The target is a long-chain-fatty-acid--CoA ligase from Mycobacteriaceae, possibly just one domain of it.

Target sequence: MARHYLYTDRRLVSVRPEVAWTVLTDHDRMAEWMPARKVVLEVPGGPDRHGVGAIRAIHSFGTIIRERITTFDAPTTLRYELVSGLPFRDYAGQITVEPQAGGSRISTEISFRTIVPGTQLLVAIAIRVTSARAARAANRRAC

Starting nanobody, numbered sequentially along the chain: DVQLQASGGGSVQAGGSLRLSCVASQNIDRFIFMGWYRQVPGSQRERVALINSGGGSDAGSVEGRFTISRDNAKNSIYLQMNNLKPEDSAVYYCRADTKDTYWGQGTQVTVSS

Modelled complex:
């Protein structure tokens, strides 16, 4: 029986929302902080190249994870869904960037159903690792 | 096209409880996320609780004092708020997400010391 999981992460960064947004949504440069061999924008979005309709291929260990961008409300909200590469159904993620005193708050939510029991741990680890790395990359743009 | 109507706010003493309700104008199983956010004057809205279509939920930011739930038959989500503290005083908003974001009107929660 497929179970529904919801994992969340919240990070504070010291840069303005527009700067954090650029780090999070520049899919062409995502491999600079993402723990992946490379990231390829296989289908550009429109009207923004990184926006709605874009498909990013994340070349990870043992798989290529493809995600489609479904919402691109700059500089605030990015939503994406899994196309292929992981054993999940109804996989959707959302990243929100909000102003906060001293910088920005980055919130990430991932909702999905498992096909293979136990694989949810991959997402539990991945949300923490990728969010921490994105936050560090954003903070490096401060100075 | 999607309307969310929040209710259940009010004034309580510290330590008290309130239950917020949010009724959607459409079947709530179409939304990937629904949730509750709160805002104090001069601050940005912050997420309080989130629930997905399968009942997976998160309300960790409030130390386990709040529980979110859904009732598909009533097109509603709820926020049970226990052991309320003065710092919980805020306007509480219901939100629903598909590829678009929909917000309800706020409901005021005021917690007295």
């Amino acid at each position: 029986m497929a179970r529904h999981y919801l994992y969340t992460d919240r990070r504070l960064v010291s840069v303005r929302p527009e700067v954090a947004w650029t780090v999070l949504t520049d899919h062409d440069r995502m491999a600079e902080w993402m723990p992946a061999r490379k990231v390829v924008l296989e289908v550009p979005g429109g009207p923004d190249r990184h926006g709605v309709g874009a498909i990013r291929a994340i070349h990870s260990f043992g798989t290529i994870i493809r995600e489609r961008i479904t919402t691109f409300d700059a500089p605030t909200t990015l939503r994406y869904e899994l196309v292929s590469g992981l054993p999940f159904r109804d996989y959707a993620g959302q990243i929100t960037v909000e102003p906060q005193a001293g910088g920005s708050r980055i919130s990430t939510e991932i909702s999905f159903r498992t096909i293979v029991p136990g694989t949810q741990l991959l997402v539990a680890i991945a949300i923490r690792v990728t969010s921490a790395r994105a936050a560090r990359a954003a903070n490096r743009r401060a100075c | 096209d999607v309307q969310l109507q929040a209710s259940g706010g009010g004034s309580v003493q510290a330590g008290g409880s309130l239950r917020l309700s949010c009724v959607a104008s459409q079947n709530i199983d179409r939304f990937i996320f629904m949730g509750w956010y709160r805002q104090v004057p001069g601050s940005q809205r912050e997420r309080v609780a989130l629930i997905n279509s399968g009942g997976g939920s998160d309300a960790g930011s409030v130390e386990g004092r709040f529980t979110i739930s859904r009732d598909n038959a009533k097109n509603s989500i709820y926020l049970q708020m226990n052991n309320l503290k003065p710092e919980d005083s805020a306007v509480y908003y219901c939100r629903a997400d598909t590829k678009d974001t929909y917000w309800g009107q706020g409901t005021q929660v005021t917690v007295s010391s």

All the structures and effects described here are computational predictions, and none has been measured.

## Mutant 1: I32Y/T98H

In the binder's CDR1, I32 rests against the target's A92, while T98 in CDR3 only grazes the target's T71 and R79. If I32Y/T98H is engineered in, the target is predicted to find the binder a far looser partner. The complex can no longer be modelled reliably. Both new side chains are bulkier rings, so crowding is plausible, though either could be responsible.

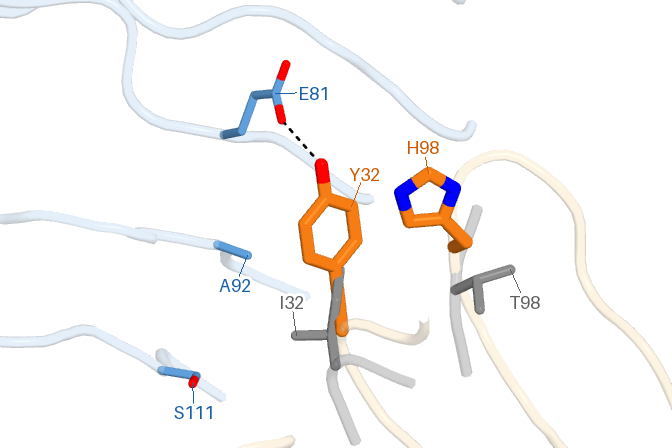
I32Y/T98H near target E81, A92 and S111, with old side chains in gray, new ones in orange and target residues in blue. Each close-up shows one of several predicted models, with close polar atoms joined by dashes; the text goes by what most predictions agree on, which may be fewer bonds.

## Mutant 2: F33W/T98G

The binder's F33, in CDR1, lies across the target's L6, Q94, E109 and S111, and T98 sits at the edge of the interface. The F33W/T98G variant is predicted to bind less avidly than the incumbent, which is still the starting design. Its placement is uncertain. Tryptophan may be too large for the space, or glycine may make CDR3 too flexible.

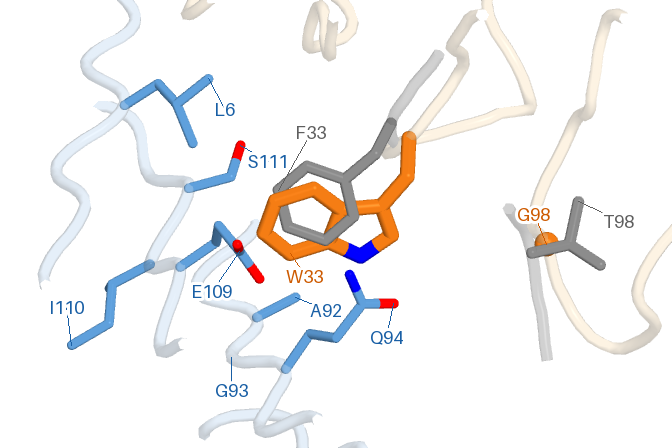
F33W/T98G with target residues including L6, Q94, E109 and S111.

## Mutant 3: D97Q/T101I

Both CDR3 residues engage the target's R79, D97 through a salt bridge and T101 through a hydrogen bond. In the prediction, D97Q/T101I diminishes affinity sharply, and no dependable binding mode emerges. Glutamine has no negative charge and isoleucine no hydroxyl, so the arginine probably loses polar support on both fronts.

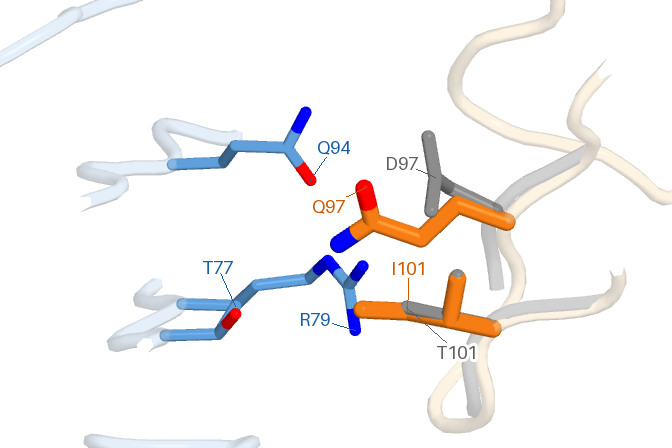
D97Q/T101I laid onto the incumbent's pose, beside target T77, R79 and Q94.

## Mutant 4: S53N/G56T/T98R

These residues contribute little contact. In CDR2, S53 brushes the target's H4 and G56 its L6, while T98 skims its T71 and R79. With S53N/G56T/T98R in place, the binder is predicted to outperform the incumbent, and all three mutations carry forward.

T56 now hydrogen-bonds to the backbone of target H4 and leans on L6, and the backbone of R98 bonds to target R79. N53 stays peripheral. Nearby, binder N52 gains contact with target L6, while binder G54 loses its backbone bond to H4. The benefit may come from putting underused positions to work.

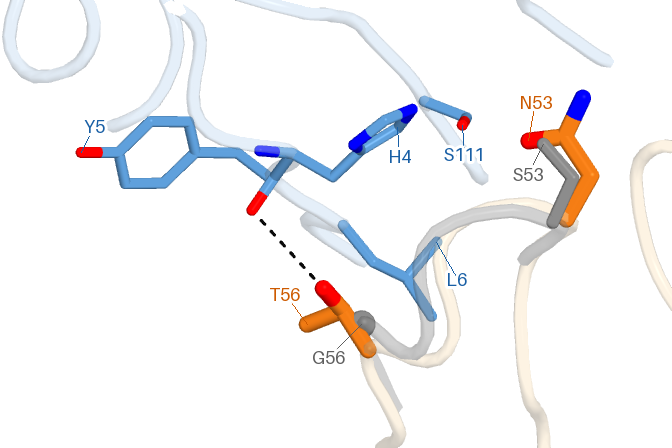
G56T and S53N alongside target H4, Y5, L6 and S111.

## Mutant 5: F33R/N53Q/K99Q

In the new incumbent, F33 covers the target's L6, Q94, E109, I110 and S111. N53 makes only glancing contact, and K99 in CDR3 uses its backbone to bond to target T71 and R79. Given F33R/N53Q/K99Q, the target is expected to find the binder a much looser partner. The docking is unreliable. F33R is a natural suspect, since it puts a flexible, charged chain where a flat, nonpolar ring lay.

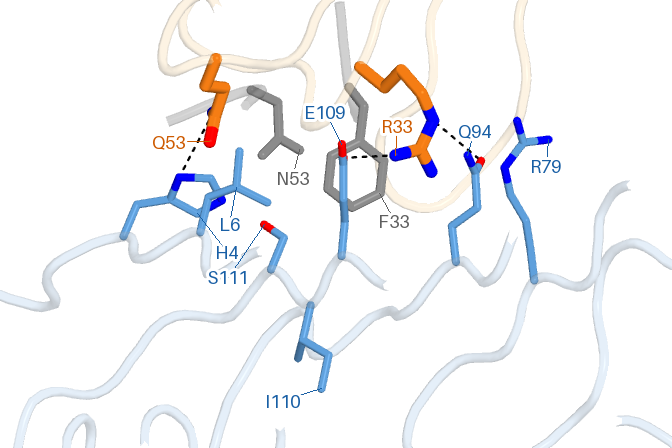
F33R and N53Q among target residues including H4, L6, Q94 and E109.

## Mutant 6: F33T/N52E/D97Q

Besides F33, this changes N52 in CDR2, which hydrogen-bonds to the target's S111 and Y5 backbone, and D97, which now bonds to target Q94 as well as R79. The F33T/N52E/D97Q variant is predicted to bind far less avidly than the incumbent, with no trustworthy structure. Each change has a plausible cost: threonine covers less surface, glutamate cannot donate hydrogen bonds as asparagine does, and glutamine cannot form a salt bridge.

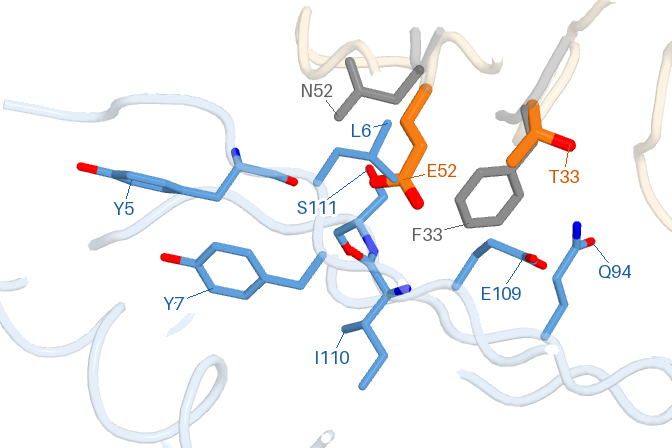
F33T and N52E laid onto the incumbent's pose, near target Y5, L6, E109 and S111.

## Mutant 7: F33Y/S57L

F33 sits on its patch around target L6 and Q94, and S57 in CDR2 just reaches L6. F33Y/S57L seems to diminish computed affinity greatly, leaving the binder's position unresolved. Tyrosine adds only a hydroxyl, so the ring's site may have little spare room. The larger leucine at 57 could also be the cause.

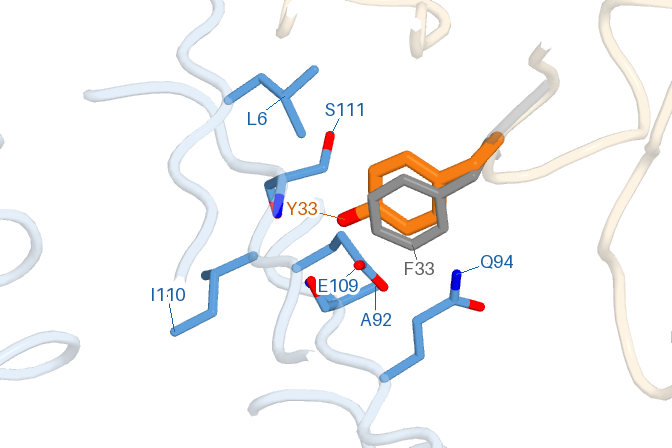
F33Y laid onto the incumbent's pose, facing target L6, A92, Q94 and S111.

## Mutant 8: R98S/D100E

The backbone of binder R98 bonds to the target's R79, which binder D100 only brushes. With R98S/D100E in place, the binder outperforms the incumbent in the prediction and takes its place. S98 keeps the backbone bond and E100 remains marginal, so the contacts do not explain the gain. Less positive charge near R79 might help, but neither mutation is tested alone.

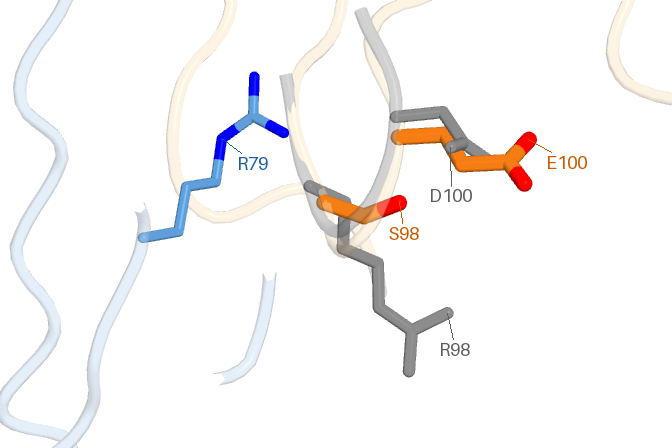
R98S/D100E next to target R79.

## Mutant 9: S98R/K99L

Both binder residues bond through their backbones, S98 to target R79 and K99 to target T71 and R79. If S98R/K99L is introduced, the target is predicted to find an essentially unchanged partner, so the incumbent stays.

L99 retains the bond to T71, but neither position now bonds to R79. A backbone contact can survive a change of side chain, which may be why leucine is tolerated. The return of arginine at 98 also cautions against explaining mutant 8 by charge alone.

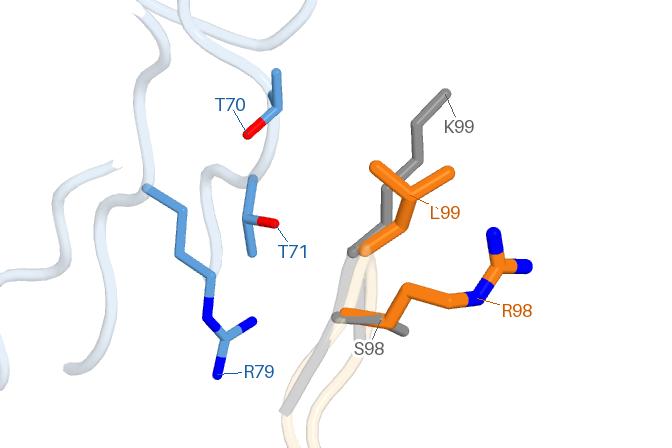
S98R/K99L beside target T70, T71 and R79.

## Mutant 10: N52H/S98E

N52 links the target's Y5 backbone and S111 and also touches L6, while S98 has its backbone bond to target R79. The N52H/S98E variant is expected to bind much less avidly than the incumbent. No convincing complex forms in the model. Histidine's ring may be unable to reproduce the compact amide's bonding geometry, although an effect of E98 cannot be excluded.

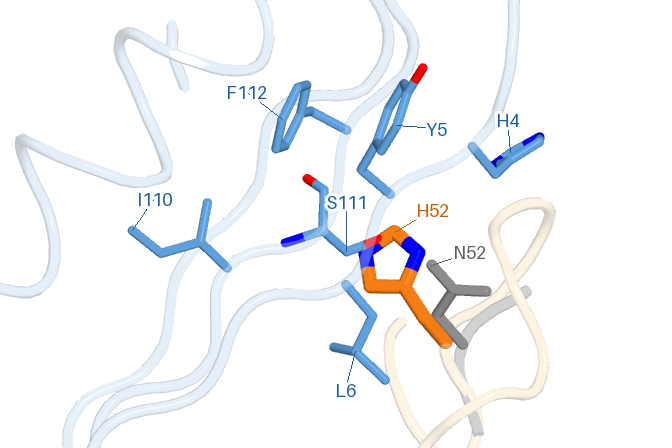
N52H laid onto the incumbent's pose, near target Y5, L6 and S111.

## Mutant 11: F33W/T56I/T101I

Along with the F33 ring, this replaces two threonines that make hydrogen bonds: T56 to the backbone of target H4, and T101 to target R79. F33W/T56I/T101I appears to cut predicted affinity steeply, and the binding orientation is in doubt. Isoleucine is branched like threonine but larger and wholly nonpolar. It may fit these polar sites poorly, and tryptophan may again crowd position 33.

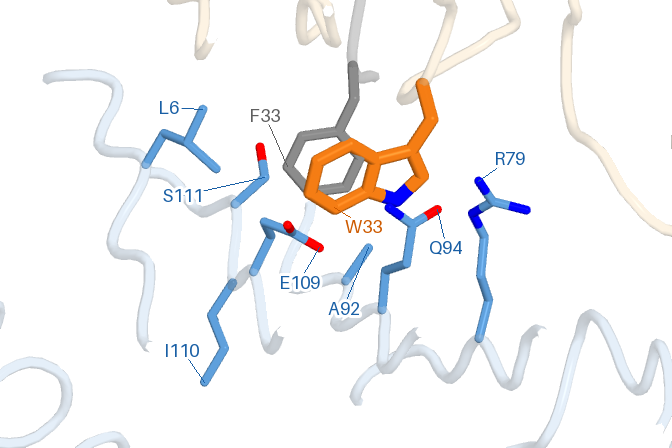
F33W with target residues including L6, R79, Q94 and E109.

## Mutant 12: K99N/T101Y

K99's backbone bonds to the target's T71 and R79, and T101 also bonds to R79. With K99N/T101Y in place, the binder is predicted to underperform the incumbent by a wide margin and cannot be placed with confidence. Since position 99 accepted leucine, suspicion leans toward T101Y, whose hydroxyl sits much farther from the backbone than threonine's. Asparagine could still be altering the loop's shape.

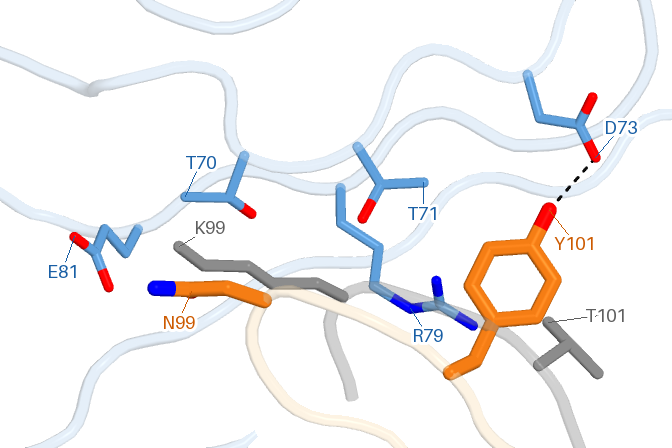
K99N/T101Y near target T70, T71, D73, R79 and E81.

## Mutant 13: T56A/S98N

T56 bonds to the backbone of target H4 and lies against L6, and S98's backbone bonds to target R79. If T56A/S98N is built in, the target is predicted to find the binder a tighter partner. This mutant becomes the incumbent.

A56 gives up the hydrogen bond and nestles against target H4 and Y5. N98 keeps the backbone bond, and binder N52 loses its contact with target L6. Evidently the T56 bond is dispensable. A small methyl group may suit this spot better, though N98 could share the credit.

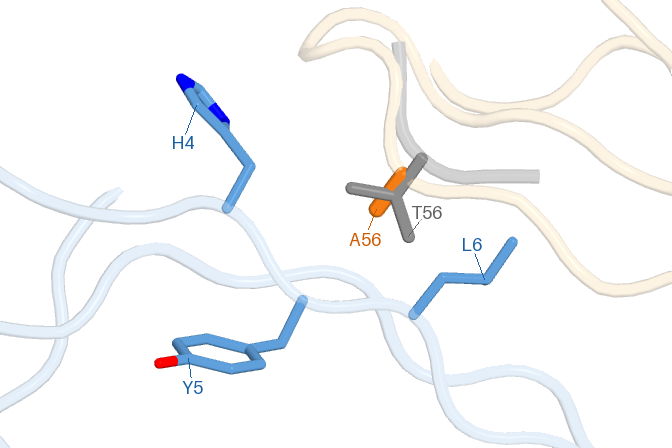
T56A beside target H4, Y5 and L6.

## Mutant 14: G54F/S57I/K99R

In CDR2, G54 and S57 lightly touch the target's H4 and L6 respectively, while K99 makes its backbone bonds to target T71 and R79. The G54F/S57I/K99R variant is computed to bind far less avidly than the incumbent, without a credible docked structure. K99R is chemically mild, so the bulky CDR2 additions look the likelier cause. Glycine may also permit a backbone turn that phenylalanine resists.

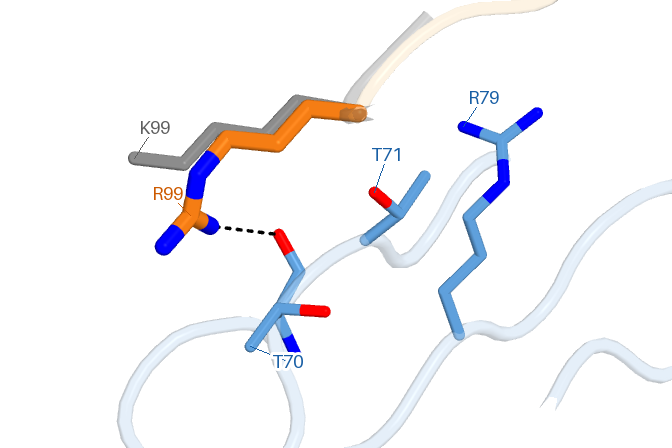
K99R near target T70, T71 and R79.

## Mutant 15: L50D/N52S/T101S

L50 in CDR2 presses against the target's L6 and E109. N52 bonds to target Y5 and S111, and T101 to target R79. L50D/N52S/T101S seems to diminish predicted affinity severely, and the model offers no reliable pose. Aspartate would remove a nonpolar contact and put a negative charge near E109, while serine at 52 may be too short to reach both partners.

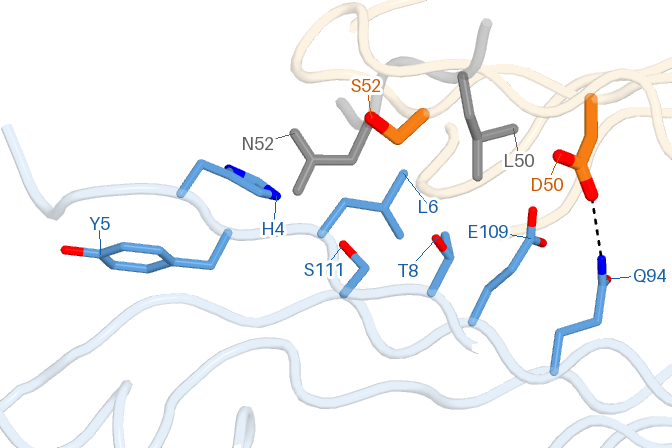
L50D and N52S among target residues including Y5, L6, E109 and S111.

## Mutant 16: F33Q/N52M

F33 and N52 meet overlapping parts of the target, with both reaching its S111. With F33Q/N52M in place, the binder is expected to fall far short of the incumbent, and its placement is unclear. The pair puts a polar group at the ring's site and a nonpolar one at the hydrogen-bonding site, probably mismatching both.

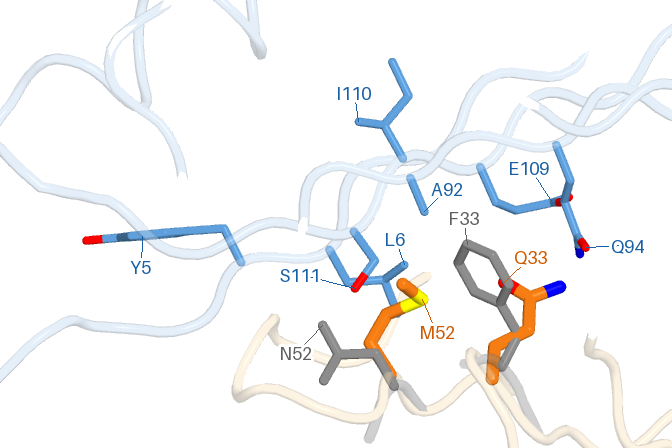
F33Q/N52M laid onto the incumbent's pose, near target Y5, L6, Q94 and S111.

## Mutant 17: F33Q/N52F/A56I

The same two binder positions change, together with A56, which rests on target H4 and Y5. If F33Q/N52F/A56I is engineered in, the target is predicted to find a much looser partner. The resulting complex is too uncertain to interpret. A ring at 52 is unlikely to replace the one lost at 33, and it cannot make asparagine's side-chain bonds. Isoleucine may also overfill position 56.

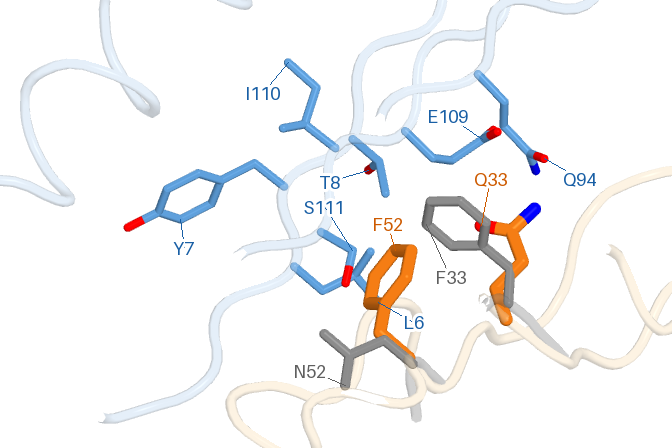
F33Q and N52F laid onto the incumbent's pose, facing target L6, Y7, T8 and E109.

## Mutant 18: N52S/D58T

N52 bonds to the target's Y5 backbone and S111, and D58, also in CDR2, lies against target T8 and bonds to it. The N52S/D58T variant is predicted to bind far less avidly than the incumbent, with no well-defined pose. Both replacements are polar but have less reach, suggesting that the exact placement of the bonding groups matters.

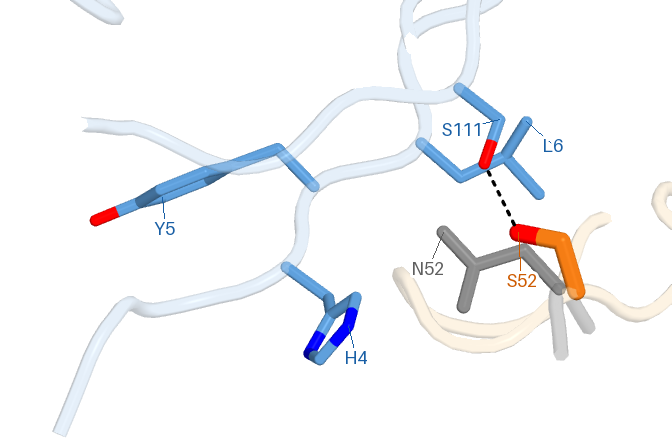
N52S beside target H4, Y5, L6 and S111.

## What the target wants

The best design overall is mutant 13, which differs from the start by S53N/G56A/T98N/D100E. It is predicted to bind far better than the starting nanobody, with a confidently modelled interface.

Final sequence: DVQLQASGGGSVQAGGSLRLSCVASQNIDRFIFMGWYRQVPGSQRERVALINNGGASDAGSVEGRFTISRDNAKNSIYLQMNNLKPEDSAVYYCRADNKETYWGQGTQVTVSS

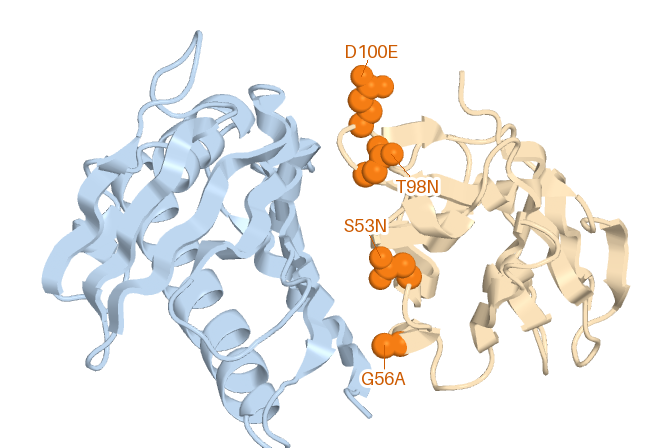
The final complex, with the target in pale blue, the binder in pale orange and the side chains that differ from the start as orange spheres.

The site is made mostly of target strands, and the predictions favor keeping the binder's main contacts with them. That means phenylalanine at 33 over target L6, Q94 and E109 to S111, flanked by nonpolar I32 and L50. It also means asparagine at 52 for target Y5 and S111, and aspartate at 58 for target T8. Target R79 is met by the charge of D97, the hydrogen bond of T101 and the backbones of residues 98 and 99.

The binder's framework contributes too, though it is never mutated here. R47 forms a salt bridge with target E109, R45's backbone bonds to target R105, and Q44 bonds to the backbone of target P99.

The predicted gains come from initially peripheral positions, with the best combination being a small alanine at 56, asparagines at 53 and 98, and glutamate at 100. The predictions argue against replacing F33 or N52, even with similar residues, against removing D97's charge or changing T101, and against large hydrophobic side chains at 54, 56 or 57. Because every mutant combines changes, these preferences are inferred from patterns, and the evidence is strongest for F33 and N52.